The target is the uncharacterized protein MG029 homolog from Mycoplasma pneumoniae.

Target sequence: MKKLLVIVYPDMNDVEYTNTMVVFGFVKELQTVIYHPNLSTVKGSNGVTLVNQITSKVNLEEFDGVFIPGGMGATKVLDHDQQLLDTIRYFKDHDKYVFAICDTPNVL

Starting binder sequence: NDFSGRKVTMYLYGPKGLLSRATIPSNLVDMARTFARLTYLFLTMDERDDPETEEQRRFVDRVMRKYLRAMGLN

A model of the two together, with the target as the first chain:
Amino acid sequence: MKKLLVIVYPDMNDVEYTNTMVVFGFVKELQTVIYHPNLSTVKGSNGVTLVNQITSKVNLEEFDGVFIPGGMGATKVLDHDQQLLDTIRYFKDHDKYVFAICDTPNVL
Amino acid sequence: NDFSGRKVTMYLYGPKGLLSRATIPSNLVDMARTFARLTYLFLTMDERDDPETEEQRRFVDRVMRKYLRAMGLN
């Protein structure tokens, strides 16, 4: 059983998030936890996706990796959200796994 | 019907750095297949994105069969 932290943020790409979560849902060996440190709901950029099962407090040591969906707002949101950036850095600094999707390759 | 040349790049970083970088068409099926492959690498902690093993192919095929059935694309 591997644990994956799934970061959600406002104006993330609806399709990238939703399609990925469907795939993860068919993998019995994978546990996902949907995370944002401050928001209890998140909407995707086209308003098609509403995420409301968000955990705001986690112990990062329990996770084997992190997933960051892409989106047109990723640079603006992630550059201004120090808590999310610190969360992503934890996984990189502790030699853990990082999944990322990017419409522009320089977001992370 | 694809969305005309839109592509996405998917990254998987592991303990030794960048493990996989895939630039693919942004259609649902190609993205799902790539996610299934990257998930296999994550689950097995495989540090190589080298020639596909039979185990990796079976895993991806199993996940994609479930995905396509759920999407009505049998």

All structures and binding outcomes here come from computation, not measurement.

## Variant 1: L28P

What does L28P do in the binder's first helix?

Prediction: It ties with the starting design, which remains the running best. Proline gives up leucine's packing against target Asn19 but keeps the backbone hydrogen bond to it, suggesting that the packing is dispensable.

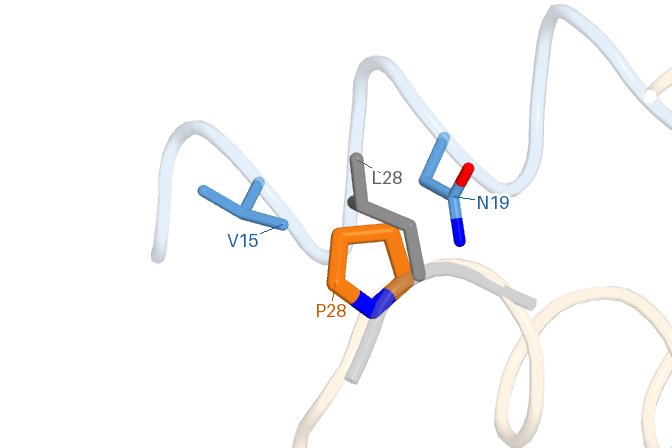
L28P, with the old side chain gray, the new one orange, and target Val15 and Asn19 blue. Only one of the repeated predictions is pictured each time, with dashes for its possible hydrogen bonds; some don't hold up in repeat predictions, and the text doesn't count them.

## Variant 2: L28K

Does a charged replacement, L28K, fare differently?

Prediction: It too is level by the score. Lysine keeps both interactions with target Asn19 and reaches target Val15, without evident benefit.

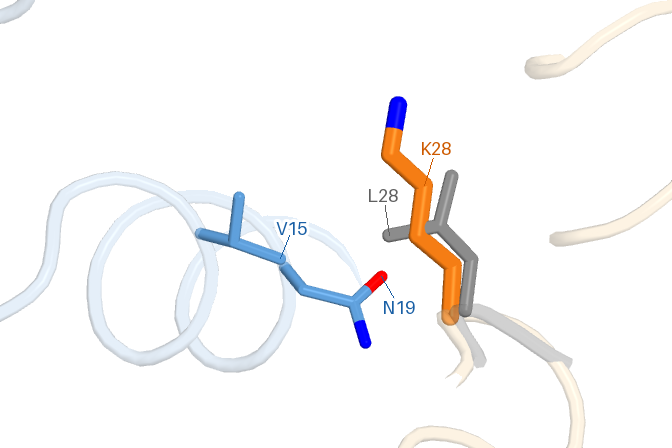
L28K beside target Val15 and Asn19.

## Variant 3: V63M

What about a longer side chain in the second helix, V63M?

Prediction: The variant underperforms in silico. Valine only grazes target Val23, Phe26 and Val27. Methionine settles against Phe26 while binder Tyr67 loses that contact, but equally ranked variants lose it too, so the cause is unclear.

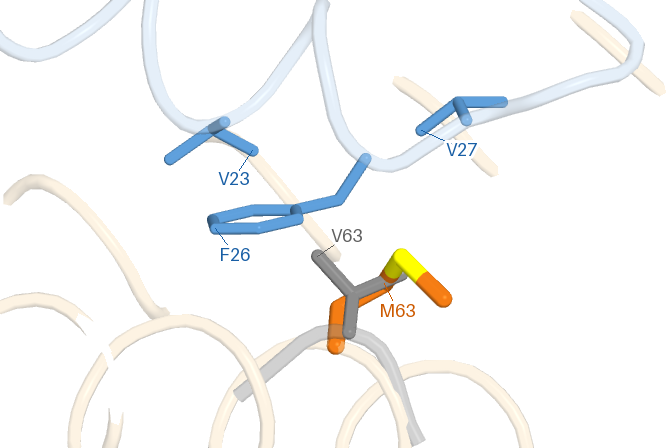
V63M with target Val23, Phe26 and Val27.

## Variant 4: T39I and M45F

How do T39I in the first helix and M45F in the following loop compare with the running best?

Prediction: The ranking hardly moves. Isoleucine adds target Phe24 to threonine's contact with Val27, while phenylalanine keeps methionine's contact with target Tyr97 but drops Lys2. Gains and losses may cancel.

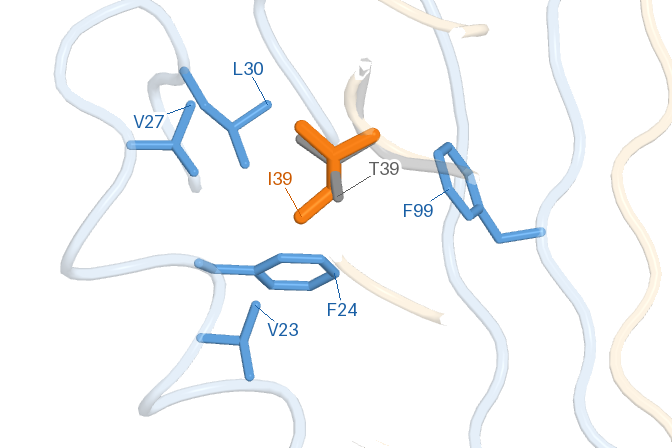
T39I among target Val23, Phe24, Val27, Leu30 and Phe99.

## Variant 5: L28H

Does a polar ring in the first helix, L28H, matter?

Prediction: This is a comparable predicted binder. Like proline, histidine retains only the backbone hydrogen bond to target Asn19. That bond needs no particular side chain, which may explain the tolerance here.

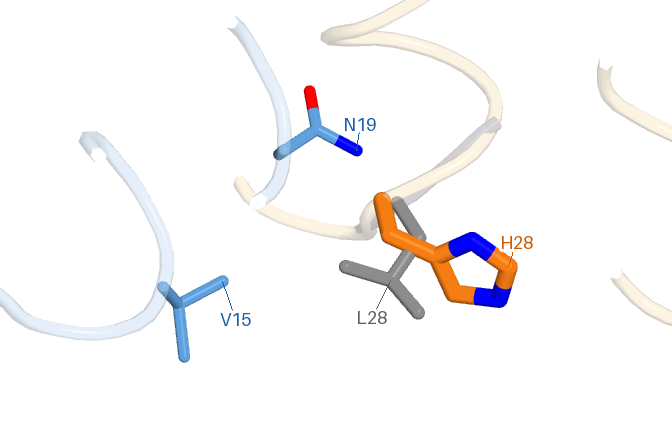
L28H near target Val15 and Asn19.

## Variant 6: G14L and L43Q

What follows from G14L, just after the first strand, with L43Q in the first helix?

Prediction: The result is a far poorer predicted binder, with no reliable placement on the target. Previously, binder Gly14 skims target Lys96 and Tyr97, and binder Leu43 rests against target Lys2 and Glu29. Leucine may crowd the loop, or glutamine may weaken the helix's packing; their effects cannot be separated.

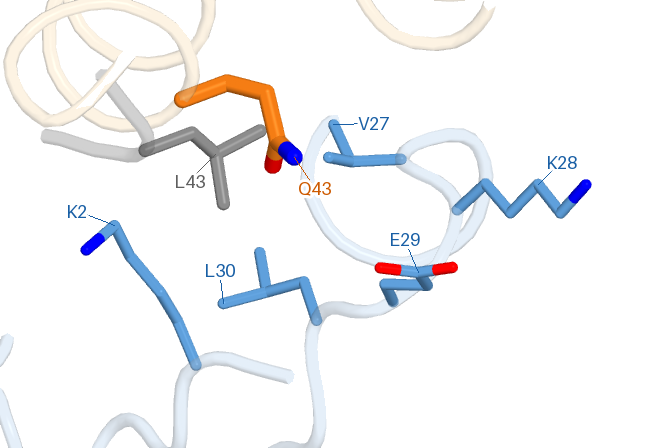
L43Q with target Lys2, Val27, Lys28, Glu29 and Leu30.

## Variant 7: L12K and L38Y

How does L12K in the first strand fare alongside L38Y in the first helix?

Prediction: The pair matches the running best in silico. Lysine preserves leucine's contacts with target Tyr97 and Phe99, plausibly through its hydrocarbon stem. Tyrosine turns a marginal contact with Phe99 into fuller packing, without a net advantage.

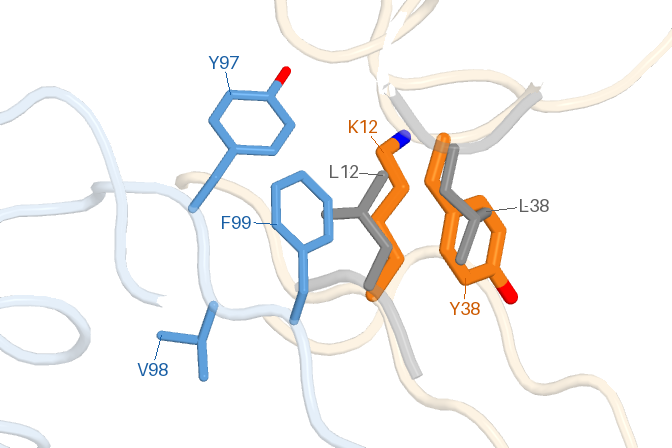
L12K and L38Y beside target Tyr97, Val98 and Phe99.

## Variant 8: M10R and L28H

What if L28H returns with M10R in the first strand?

Prediction: The variant is inferior by the score. Arginine still lies against target Ile101, and histidine keeps the backbone bond to target Asn19. Since L28H alone is neutral, suspicion falls on M10R, whose charge probably suits the hydrophobic Ile101 poorly.

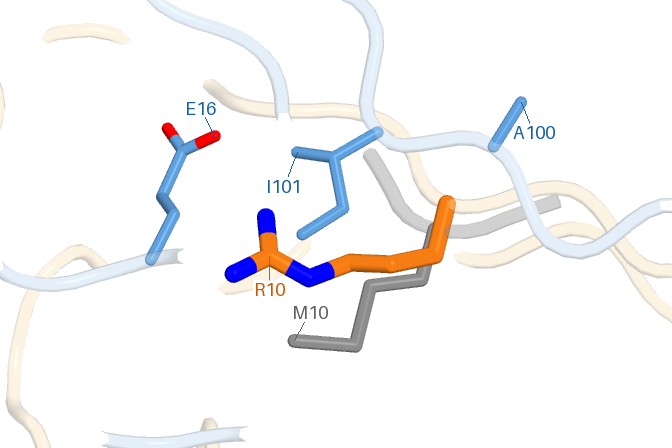
M10R with target Glu16, Ala100 and Ile101.

## Variant 9: M45G

What happens when M45G removes a loop side chain?

Prediction: It slightly outperforms the start in silico and becomes the running best. Methionine's packing against target Lys2 and Tyr97 gives way to a backbone hydrogen bond with Tyr97, and binder Val63 now engages target Val27. Glycine's flexibility may help the loop approach the target.

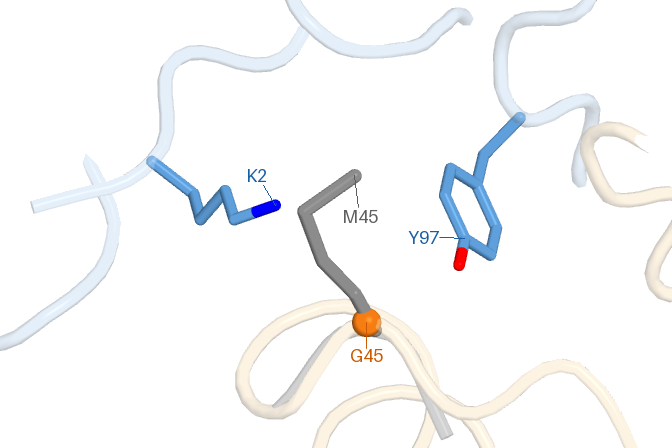
M45G beside target Lys2 and Tyr97.

## Variant 10: Y13F and F35T

With M45G retained, what comes of Y13F in the first strand and F35T in the first helix?

Prediction: This is a better predicted binder, and both replacements carry forward. Phenylalanine keeps tyrosine's backbone hydrogen bond and packing with target Val98. At binder position 35, contacts move from target Thr20, Phe67 and Ile101 to Val23 and Phe24. The smaller threonine may fit more easily against the target helix, though neither replacement is tested alone.

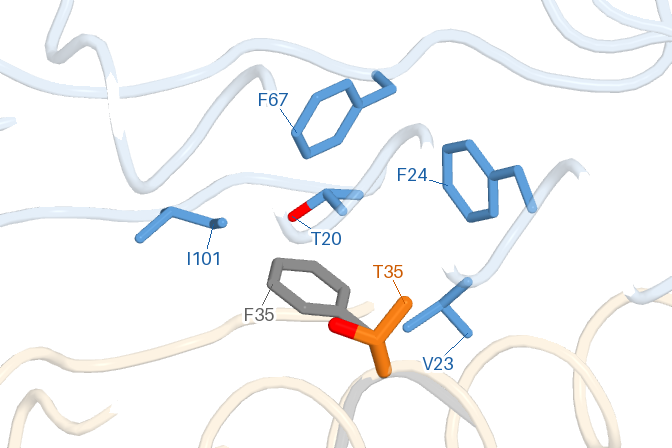
F35T among target Thr20, Val23, Phe24, Phe67 and Ile101.

## Variant 11: P15Y and L19D

Where do P15Y, in the loop between the strands, and L19D, in the second strand, leave the design?

Prediction: It is far inferior to the running best by the score. Binder Pro15 had rested on target Asp95 and Tyr97, with binder Leu19 brushing Tyr97; neither new residue holds a consistent contact. The binder shifts, losing backbone bonds to target Ala100 and Cys102. Losing proline's rigidity or adding a charge could be responsible.

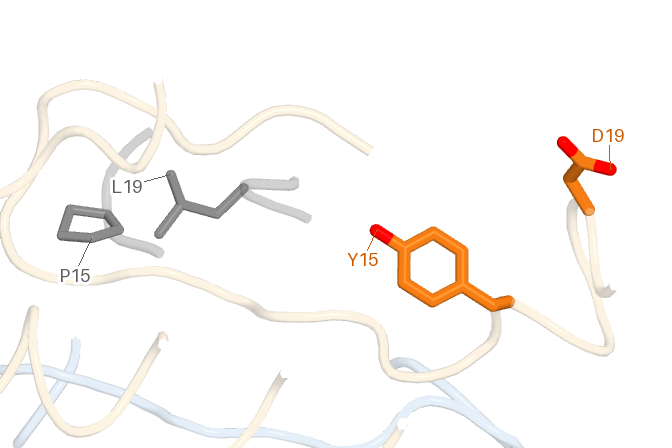
P15Y and L19D, with the old binder superimposed on the new pose.

## Variant 12: P15L and Y67H

And P15L in that loop, with Y67H in the second helix?

Prediction: The variant underperforms by a wide margin in silico. Leucine keeps target Asp95 but loses Tyr97. Histidine retains the hydrogen bond to target Asn19 and contacts with Val22, Val23 and Phe26, losing only the packing against Asn19. These modest changes hardly explain the drop, although both variants lacking binder Pro15 fare badly, hinting that it shapes the loop.

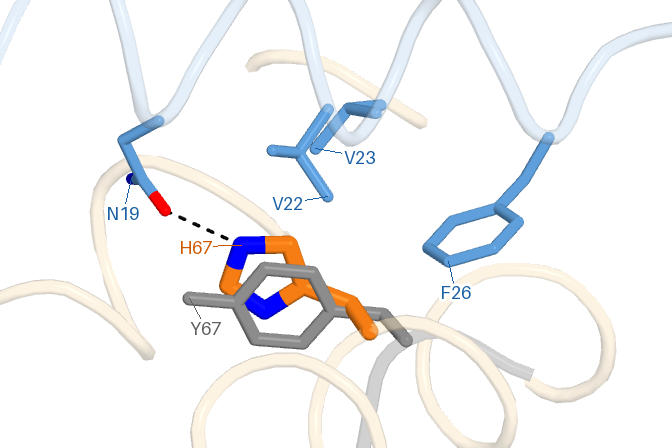
Y67H with target Asn19, Val22, Val23 and Phe26.

## Variant 13: F42Y and G45W

What is the effect of F42Y in the first helix plus G45W in the next loop?

Prediction: It is on a par with the running best. Tyrosine keeps phenylalanine's broad contacts and adds hydrogen bonds to the backbone of target Lys3 and Gly65. Tryptophan leans on target Tyr97, which glycine scarcely reaches in this running best. The new bonds may only repay the cost of removing water from the hydroxyl.

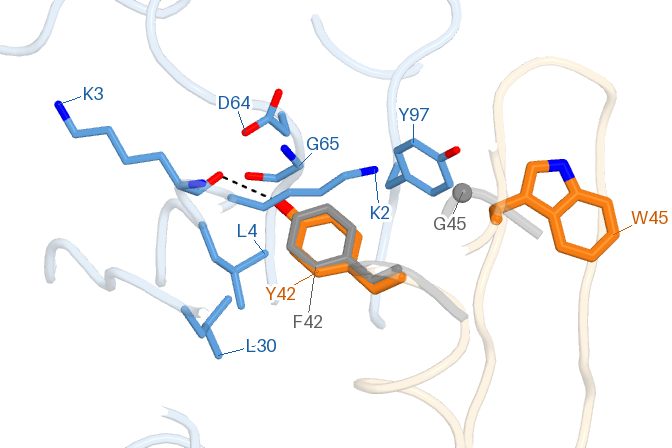
F42Y and G45W with target residues including Lys2, Lys3, Gly65 and Tyr97.

## Variant 14: L19V and D46A

How do two smaller residues fare, L19V in the second strand and D46A in the loop between the helices?

Prediction: Slightly superior by the score, this variant becomes the running best. Valine, like leucine, just brushes target Tyr97, while binder Ala46 goes from aspartate's faint contact to a backbone hydrogen bond with it. Binder Gly45 also bonds to Tyr97, and binder Arg62 regains a salt bridge with target Glu29. The loop may sit better, but either replacement could contribute.

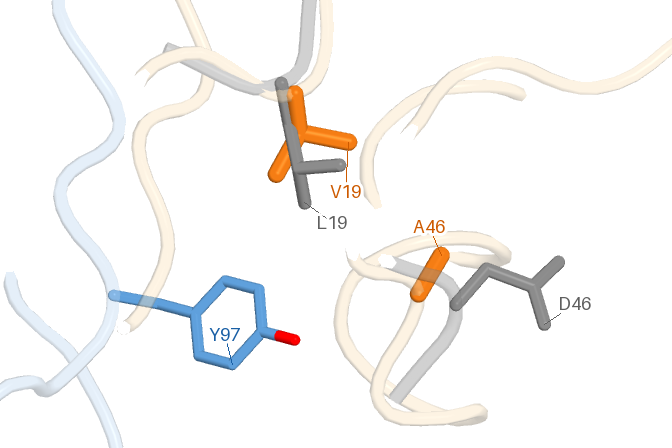
D46A and L19V around target Tyr97.

## Variant 15: F13W and R48D

What do F13W in the first strand and R48D between the helices bring?

Prediction: Modelled binding is essentially unchanged. Tryptophan keeps the interactions with target Val98 and extends to Pro105 and Val107, while binder position 48 has no lasting contact either way. The loop's backbone bonds to target Tyr97 disappear, perhaps offsetting the added packing.

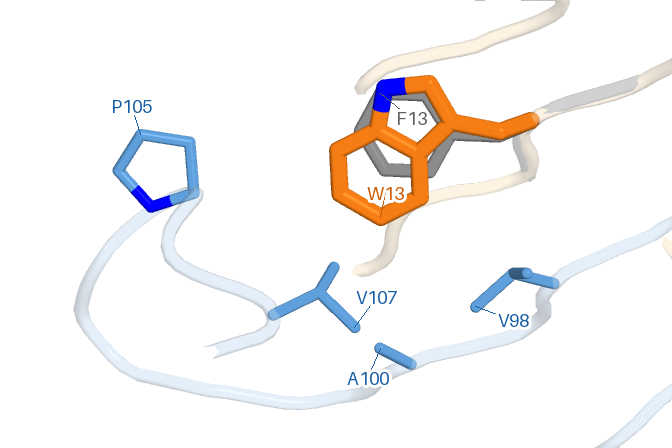
F13W with target Val98, Ala100, Pro105 and Val107.

## Variant 16: F13L and I24M

What about F13L in the first strand with I24M in the second?

Prediction: The variant draws level with the running best without displacing it. Leucine maintains the backbone bond and packing with target Val98, so a ring seems unnecessary. Neither residue at binder position 24 engages the target consistently.

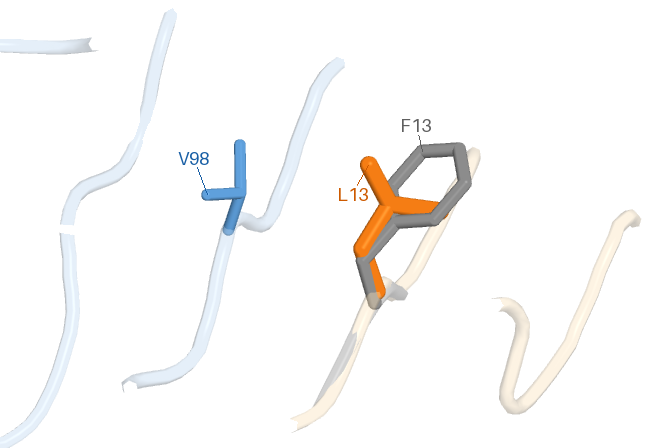
F13L beside target Val98.

## What the predictions favor

The overall best is variant 14, a far better predicted binder than the start, carrying Y13F, L19V, F35T, M45G and D46A.

Its sequence: NDFSGRKVTMYLFGPKGLVSRATIPSNLVDMARTTARLTYLFLTGAERDDPETEEQRRFVDRVMRKYLRAMGLN

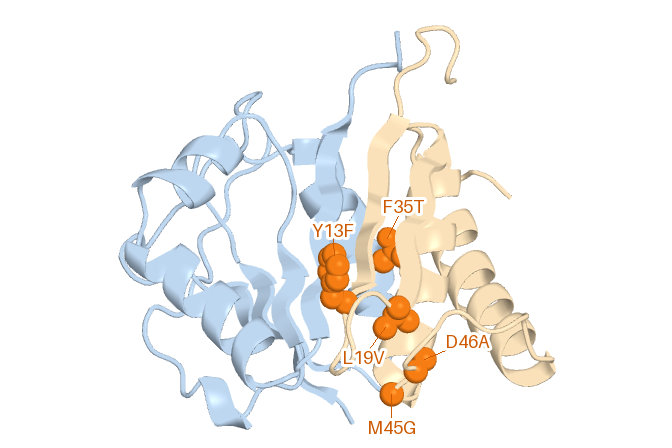
The final complex, with the target pale blue, the binder pale orange and side chains that differ from the start as orange spheres.

The predictions favor a binder strand whose positions 7, 9, 11 and 13 pair through the backbone with target Thr104, Cys102, Ala100 and Val98. Binder position 10 appears to prefer a nonpolar side chain against target Ile101, position 13 accepts hydrophobic residues of varied size, and position 12 tolerates lysine.

On the binder's helices, the favored arrangement has small Thr35 against target Val23 and Phe24, and an aromatic ring at 42 among target Lys2, Leu4, Leu30 and Tyr97. Binder Tyr67 spans target Asn19 to Phe26, and binder Arg62 pairs with target Glu29. Small residues at binder positions 45 and 46 accompany backbone bonds to target Tyr97, while position 28 is permissive.

The predictions disfavor methionine at binder position 63 and probably arginine at 10. They also favor keeping binder Gly14, Pro15, Leu43 and Tyr67 and avoiding aspartate at 19, although that evidence comes entirely from paired replacements.